# Substitutions in a nanobody modelled against uracil-DNA glycosylase

The target is a bacterial type-4 uracil-DNA glycosylase.

Target sequence: MYTREELMEIVSERVKKCTACPLHLNRTNVVVGEGNLDTRIVFVGEGPGEEEDKTGRPFVGRAGMLLTELLRESGIRREDVYICNVVKCRPPNNRTPTPEEQAACGHFLLAQIEIINPDVIVALGATALSFFVDGKKVSITKVRGNPIDWLGGKKVIPTFHPSYLLRNRSNELRRIVLEDIEKAKSFIKKEG

Starting nanobody (both chains numbered sequentially): QVKLQESGGGLVQPGGSLRLSCASSVPNVKFLYLGWYRQAPGKQRELVAGILDAEITFYADSVKGRFTISRDDAKNTVFLQMNSLTTEDTAVYYCNAFRTSGGGLAQYWGQGTQVTVSS

Modelled complex:
């Protein structure tokens, strides 16, 4: 029986070797995820951008720096949570991954969630949301902040992707994302 | 088209054992992930165990060391060996599987099999 850390290392090695969809053809580094494997809260985005592809780390470009700021404002240190994406390889020109690419990669995300076994997952943007609703297209603006029941008693809180906030400068959108993160924190189960 | 069918549930005394099986109705389907979930009355469905392959298996903390998940890909079957059962293990046990299908990720559930641990 492997530890949580050993299991995640096995998943990481599988991702590094994966050629199940065309995204592997243009990657520099896979981006598996990073953070605290014992966390009760996981953040899931769409996929790697340019800086993530260069470094192999999730959410380190401009959108990632904004996520880190939003976490801090919510009283969350980035190192205390786990951050990852639906797809592990950068799409060319940062395009949205296709449904086929998402499906081919999605079992890694499922494994990561089950290894970590969080109480709550924050789905950052429509691509991340679609994973948790069986690939359905659902309007993020209509459902953000509303808890979705997920397998094993987990909650999923959809919210805007930080890149949307970068493109749509608004104190209101920032406030909305912070509210959604606070909602997610409310589902973290307390140890008795 | 693809149907999952659980078997092996039943009534057992505390400390006893059961072996659950789940088979696919279609022999040539390759699943990426197979799992067992359970739901006790008044509770949410929870993960019991999952398997990608022999190296990547997951267990709920409440069942670690007592339950073992395995799979036989030639038979498209997943197994759950349940030892040292307690009354807290009483639930309907569901088989779960994921595969790539039709340009998307498809999820399948069995109908469930009742496990009752009672003296």
């Amino acid at each position: 029986m492997y530890t949580r850390e050993e299991l995640m290392e096995i998943v990481s090695e599988r991702v590094k070797k994966c050629t199940a969809c065309p995204l592997h053809l243009n990657r520099t580094n896979v981006v598996v995820g990073e953070g605290n494997l014992d966390t009760r809260i996981v953040f899931v985005g769409e996929g790697p951008g340019e800086e993530e592809d260069k470094t192999g780390r999730p959410f380190v470009g401009r959108a990632g720096m904004l996520l880190t700021e939003l976490l801090r404002e919510s009283g969350i240190r980035r190192e205390d949570v786990y951050i990852c994406n639906v797809v592990k390889c950068r799409p060319p020109n940062n395009r949205t991954p296709t449904p086929e690419e998402q499906a081919a990669c999605g079992h890694f995300l499922l494994a990561q969630i089950e290894i970590i076994n969080p109480d709550v997952i924050v789905a950052l943007g429509a691509t991340a949301l679609s994973f948790f609703v069986d690939g359905k297209k659902v309007s993020i603006t209509k459902v953000r902040g509303n808890p979705i029941d997920w397998l094993g008693g987990k909650k999923v809180i959809p919210t805007f992707h930080p890149s949307y906030l970068l493109r749509n400068r608004s104190n209101e959108l920032r406030r909305i994302v912070l509210e959604d993160i606070e909602k997610a924190k409310s589902f973290i189960k307390k140890e008795g | 088209q693809v149907k999952l069918q659980e078997s092996g549930g039943g009534l057992v005394q505390p400390g006893g054992s059961l072996r659950l099986s789940c088979a696919s109705s279609v022999p040539n389907v390759k699943f990426l992930y197979l799992g067992w979930y359970r739901q006790a009355p008044g509770k949410q469905r929870e993960l019991v165990a999952g398997i990608l392959d022999a190296e990547i298996t997951f267990y709920a903390d409440s069942v670690k060391g007592r339950f073992t998940i395995s799979r036989d890909d030639a038979k498209n079957t997943v197994f759950l060996q349940m030892n040292s059962l307690t009354t807290e293990d009483t639930a309907v046990y569901y088989c779960n599987a994921f595969r790539t299908s039709g340009g998307g990720l498809a999820q399948y559930w069995g109908q469930g099999t009742q496990v009752t641990v009672s003296s």

Every structure and every statement about binding here comes from computation, not experiment.

## Trial 1: Threonine 100 to alanine

The binder's Thr100, in CDR3, grazes target Ala103 and Ala104. With alanine, predicted binding is stronger, and this design becomes the running best. Ala100 still brushes Ala103, while binder Leu105 gains contact with target Leu110. The smaller side chain may let the loop settle closer.

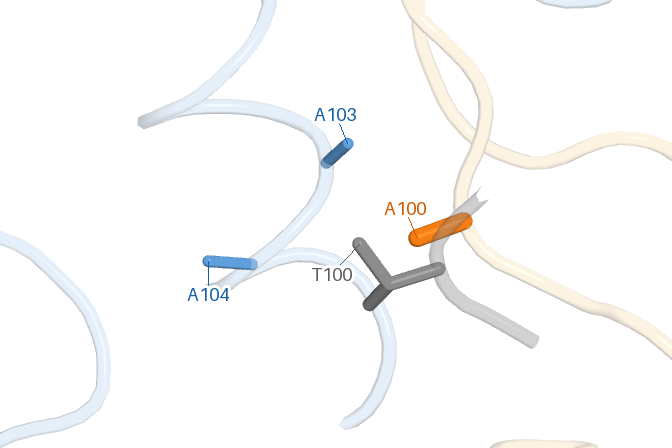
Threonine 100 (gray, old) to alanine (orange, new), beside target Ala103 and Ala104 (blue). Dashes in these pictures mark polar contacts in a single prediction; the text follows the consensus of the predictions, so the two can differ.

## Trial 2: Phenylalanine 58 to tyrosine

In CDR2, the binder's Phe58 lies against target Ala111, Glu114 and Ile115. Tyrosine ranks far worse and is discarded. The complex cannot be modelled reliably; the added hydroxyl may fit poorly on this largely nonpolar helical patch.

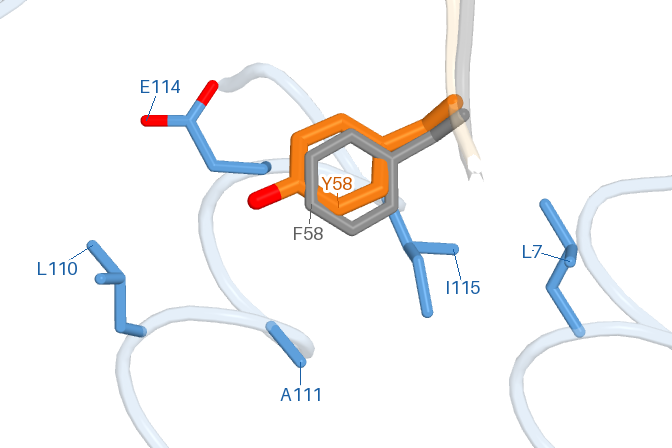
Phenylalanine 58 to tyrosine, with target Ala111, Glu114 and Ile115.

## Trial 3: Leucine 105 to histidine

Leu105 of the binder's CDR3 rests on target Gly106, Leu110 and Phe131. Predicted affinity is essentially unchanged, so leucine stays. His105 finds no consistent partner, but binder Gln44 and Arg45 gain hydrogen bonds to the backbone of target Gly153 and Gly152, possibly offsetting the loss.

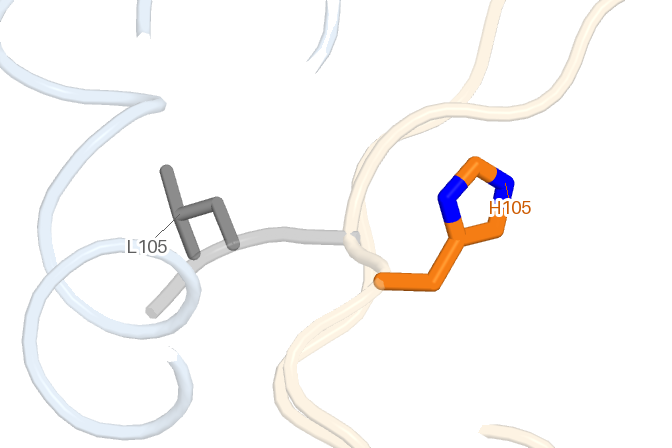
Leucine 105 to histidine, with the old binder laid onto the new pose and no target residue close enough to draw.

## Trial 4: Leucine 105 to valine

The same binder leucine, spanning target Gly106, Leu110 and Phe131, is shortened. The substitution is computed to be unfavorable and is dropped. Val105 reaches only Phe131, suggesting it is too short to cover the patch.

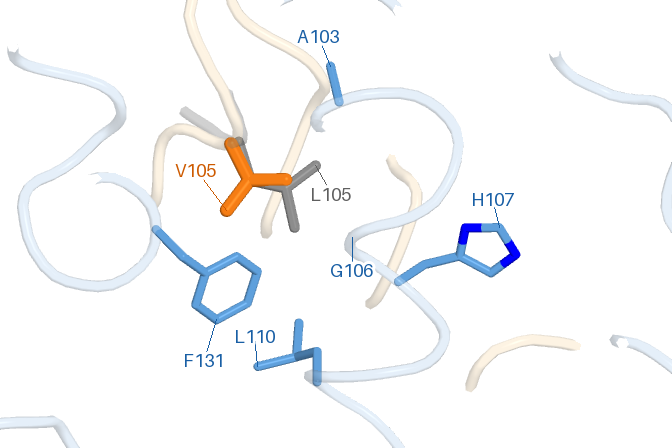
Leucine 105 to valine, near target Gly106, Leu110 and Phe131.

## Trial 5: Serine 101 to phenylalanine

The binder's Ser101, in CDR3, only skims target Ala103. Phenylalanine ranks about the same and is not kept. The ring makes no lasting contact with the target, so its extra surface apparently goes unused.

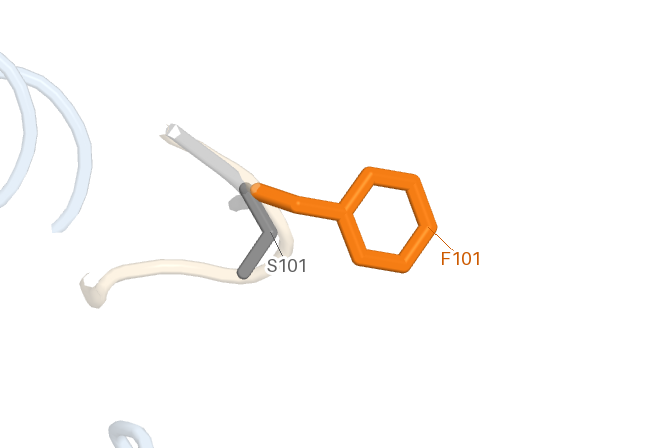
Serine 101 to phenylalanine, with no target residue near enough to draw.

## Trial 6: Glutamate 55 to isoleucine

Glu55 in the binder's CDR2 forms a salt bridge with target Arg14. Predicted affinity falls sharply with isoleucine, so glutamate remains. No dependable pose emerges, plausibly because a hydrocarbon side chain cannot replace the charge pairing.

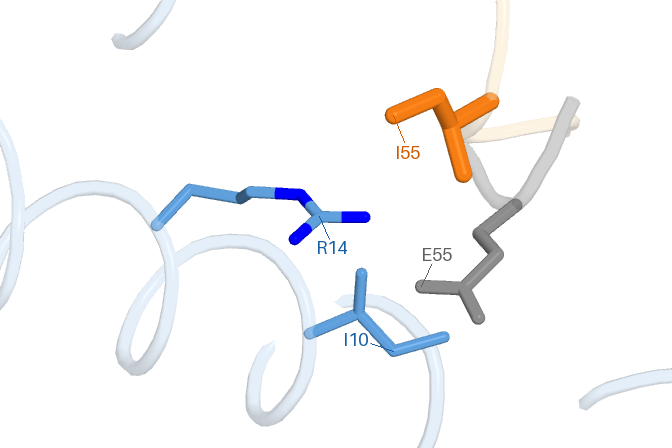
Glutamate 55 to isoleucine, beside target Ile10 and Arg14.

## Trial 7: Isoleucine 56 to leucine

The binder's Ile56, also in CDR2, leans on target Ile10 and Arg14. Leucine ranks better and joins Ala100 in the running best. It keeps both contacts and adds target Val11, probably because branching farther from the backbone suits this helix face. Elsewhere, binder Arg45 gains a backbone hydrogen bond with target Gly153, and binder Leu105 leaves target Leu110.

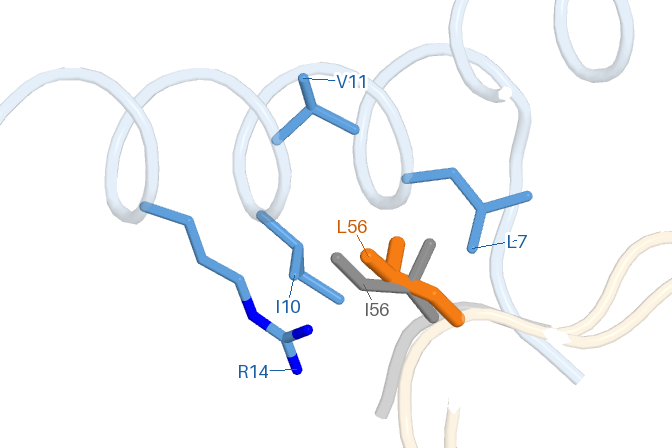
Isoleucine 56 to leucine, with target Ile10, Val11 and Arg14.

## Trial 8: Glycine 103 to serine

Gly103 in the binder's CDR3 lightly touches target Pro99. Serine leaves predicted binding about level and is not adopted. It brushes target Pro99, Asp134 and Gly135, and binder Leu105 regains target Leu110, but these contacts seem too marginal to matter.

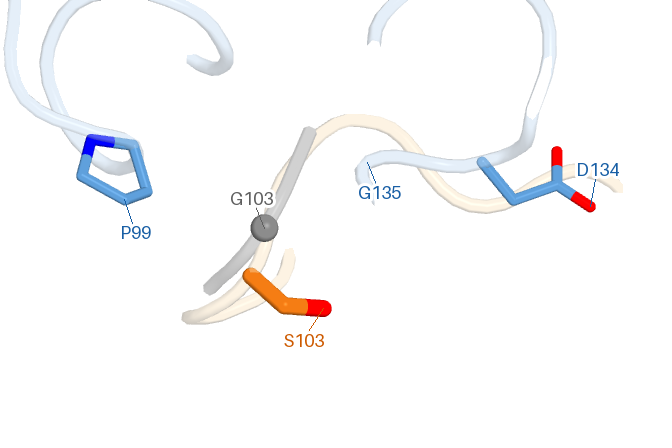
Glycine 103 to serine, near target Pro99, Asp134 and Gly135.

## Trial 9: Aspartate 53 to glutamate

The binder's Asp53, in CDR2, also forms a salt bridge with target Arg14. The substitution is computed to be strongly unfavorable, and aspartate stays. The model yields no trustworthy pose. Since the charge is preserved, the extra methylene may misplace the carboxylate.

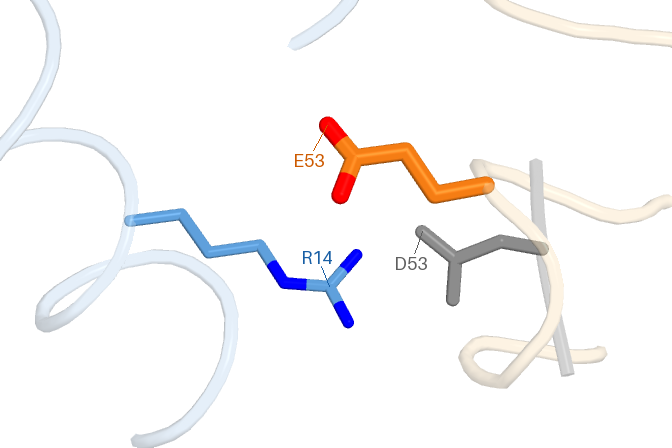
Aspartate 53 to glutamate, beside target Arg14.

## Trial 10: Leucine 56 to phenylalanine

Binder Leu56 nestles against target Ile10, Val11 and Arg14. With phenylalanine, predicted binding is much weaker, so leucine is retained. The pose becomes uncertain, perhaps because a rigid ring is too bulky for a site that accepts leucine and isoleucine.

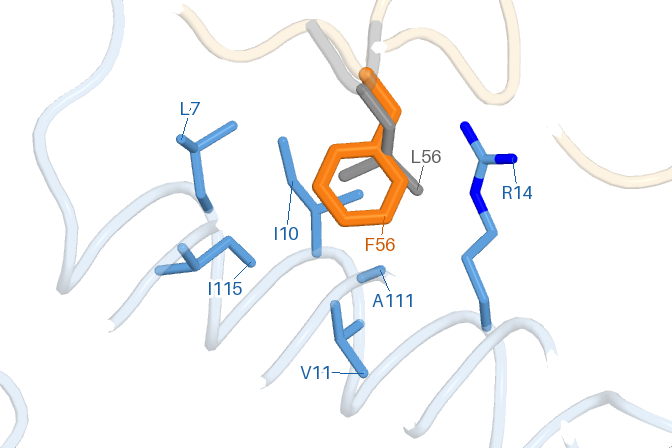
Leucine 56 to phenylalanine, with target Ile10, Val11 and Arg14.

## Trial 11: Phenylalanine 58 to aspartate

The binder's Phe58 now contacts target Leu7 as well as Ala111, Glu114 and Ile115. Aspartate ranks far worse and is set aside. No reliable pose results. The substitution removes nonpolar surface and would put a negative charge near Glu114, both likely costs.

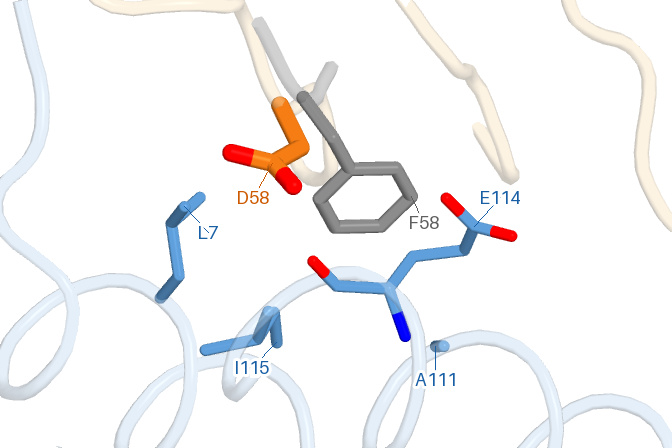
Phenylalanine 58 to aspartate, among target Leu7, Ala111, Glu114 and Ile115.

## Trial 12: Leucine 32 to valine

In CDR1, the binder's Leu32 presses against target His107. Predicted affinity rises sharply, and valine enters the running best. Val32 only grazes His107, while contact with target Gly152 passes from binder Tyr37 to Arg45. These shifts do not explain so large a gain, though a smaller side chain may relieve crowding.

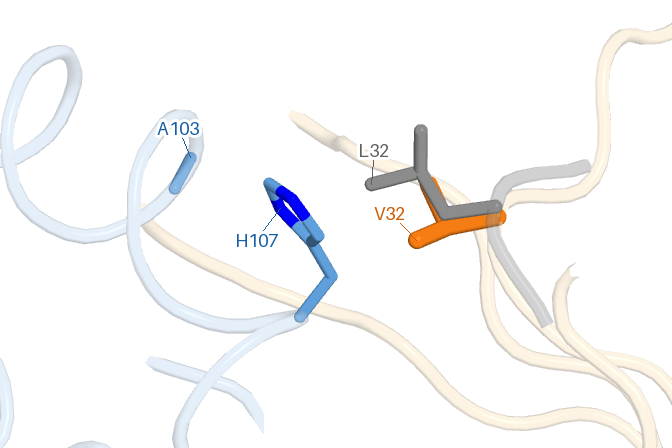
Leucine 32 to valine, near target Ala103 and His107.

## Trial 13: Leucine 105 to histidine

This substitution returns in a binder carrying Leu56 and Val32, where Leu105 touches target Gly106 and Phe131. The design ranks far worse, and leucine stays. His105 keeps both contacts, while target Gly152 switches back to binder Tyr37. A polar ring may suit this patch poorly, without the new hydrogen bonds seen in trial 3. A substitution's effect can depend on the surrounding design.

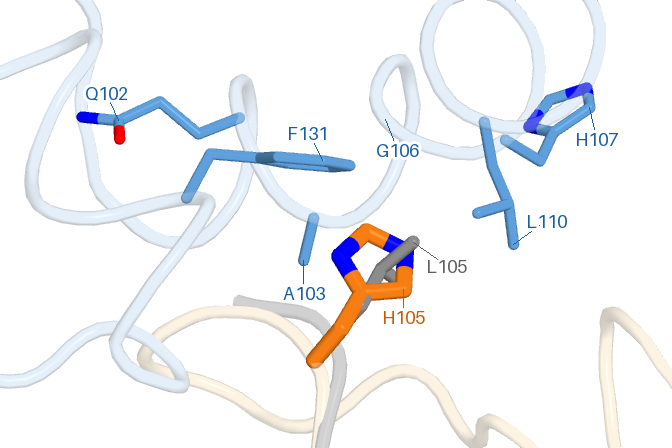
Leucine 105 to histidine, with target Gly106 and Phe131.

## Trial 14: Phenylalanine 58 to tyrosine

Binder Phe58, against target Ala111, Glu114 and Ile115, is again given a hydroxyl. Predicted binding is weaker, so phenylalanine remains. This time Tyr58 has a defined pose: it hydrogen-bonds to target Arg4 and touches Glu114, Ile115 and Asn117, but loses Ala111. The new bond apparently does not repay the altered packing.

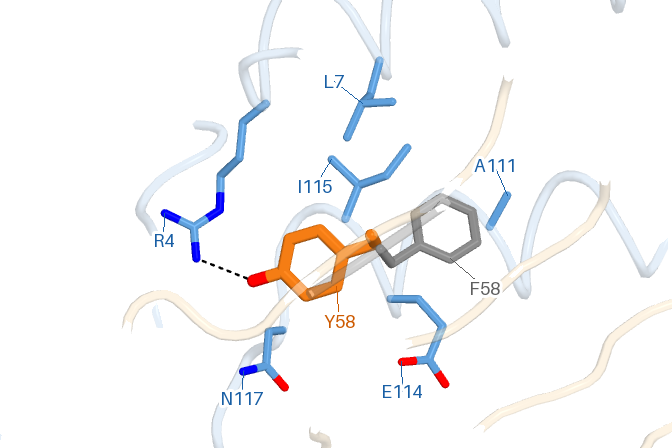
Phenylalanine 58 to tyrosine, with target Arg4, Ala111, Glu114, Ile115 and Asn117.

## Trial 15: Glutamine 107 to phenylalanine

Gln107 in the binder's CDR3 makes glancing contact with target Asp134, Trp150 and Leu151. The substitution is computed to be unfavorable and is not carried forward. Phe107 lies against target Leu110, Trp150 and Leu151, but binder Phe98 loses Leu151 and binder Leu105 loses target Gly106. The new ring may compete with its neighbors.

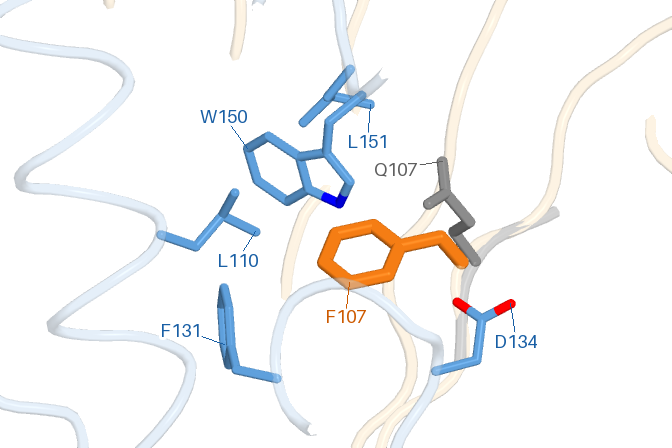
Glutamine 107 to phenylalanine, near target Leu110, Asp134, Trp150 and Leu151.

## Trial 16: Phenylalanine 98 to tyrosine

The binder's Phe98, in CDR3, sits against target Leu110, Trp150 and Leu151. Predicted affinity falls steeply, so phenylalanine is kept. Tyr98 retains both leucines but loses Trp150, and binder Arg45 leaves target Gly152. This hydrophobic cluster probably accommodates a hydroxyl poorly.

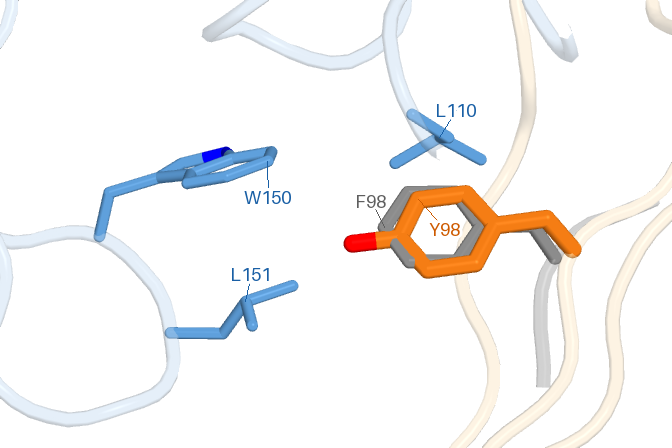
Phenylalanine 98 to tyrosine, with target Leu110, Trp150 and Leu151.

## Trial 17: Valine 32 to glutamine

Binder Val32 just reaches target His107. Glutamine ranks far worse, leaving valine in place. Gln32 touches His107 just as lightly, so that contact does not explain the drop. Both longer side chains tried here trail valine, which suggests limited room.

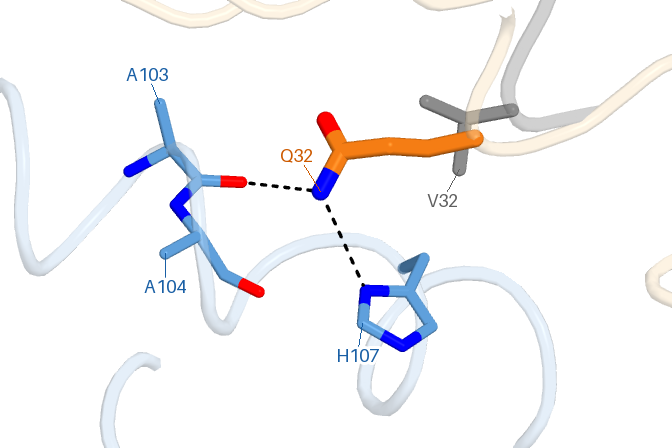
Valine 32 to glutamine, near target Ala103, Ala104 and His107.

## Trial 18: Leucine 56 to asparagine

The binder's Leu56 covers target Ile10, Val11 and Arg14. With asparagine, predicted binding is far weaker, and the running best stands. The nanobody adopts a different pose, with Asn56 skimming target Thr19 and Ala20. Though similar in size to leucine, the polar amide probably cannot hold the nonpolar patch.

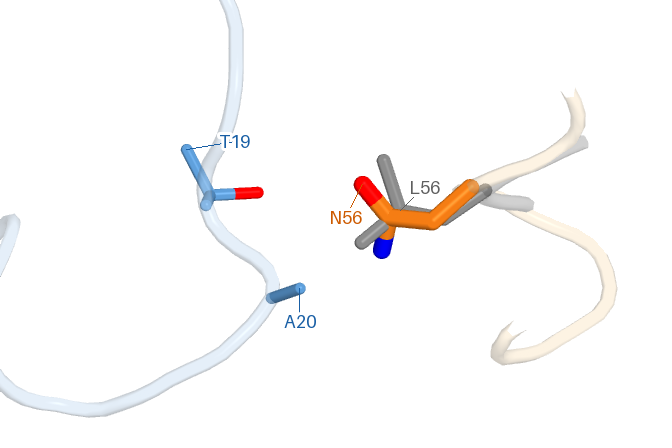
Leucine 56 to asparagine, with the old binder laid onto the new pose, near target Thr19 and Ala20.

## The final design

The best design overall combines threonine 100 to alanine, isoleucine 56 to leucine and leucine 32 to valine. It ranks far better than the start, and its interface is predicted with confidence.

Final sequence: QVKLQESGGGLVQPGGSLRLSCASSVPNVKFVYLGWYRQAPGKQRELVAGILDAELTFYADSVKGRFTISRDDAKNTVFLQMNSLTTEDTAVYYCNAFRASGGGLAQYWGQGTQVTVSS

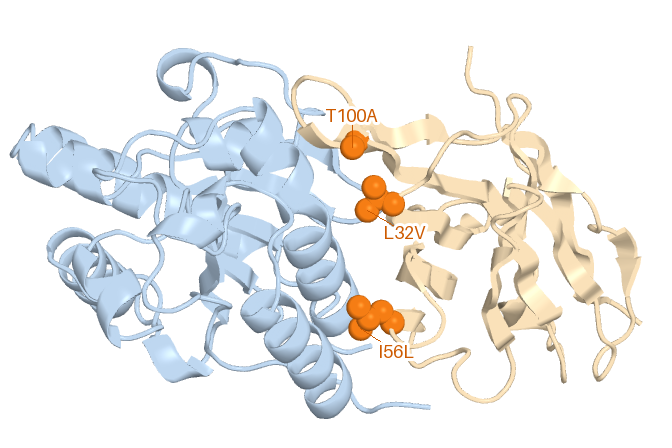
The final complex, with the target pale blue, the binder pale orange and the side chains that differ from the start as orange spheres.

## What this target wants from a binder

Around target Arg14, the predictions favor salt bridges from binder Asp53 and Glu55, with Leu56 against target Ile10 and Val11. They also favor nonpolar side chains on three further patches: binder Phe58 on target Ala111, Glu114 and Ile115; binder Phe98 on target Leu110, Trp150 and Leu151; and binder Leu105 on target Gly106 and Phe131. Small residues are preferred at binder positions 32 and 100.

In the final model, binder Tyr33 and Tyr37 hydrogen-bond to target Glu114, binder Arg45 pairs backbone to backbone with target Gly153, and binder Trp109 rests on target Leu151. No trial substitutes these residues, so their importance is untested.

The predictions argue against lengthening binder Asp53, removing the charge at 55, adding a hydroxyl at 58 or 98, or a charge at 58. They also disfavor a ring or an amide at 56, valine or histidine at 105, and phenylalanine at 107. The substitutions tried at 101 and 103 make little difference. Overall, the modelled gains come from small adjustments to fit rather than from added bulk.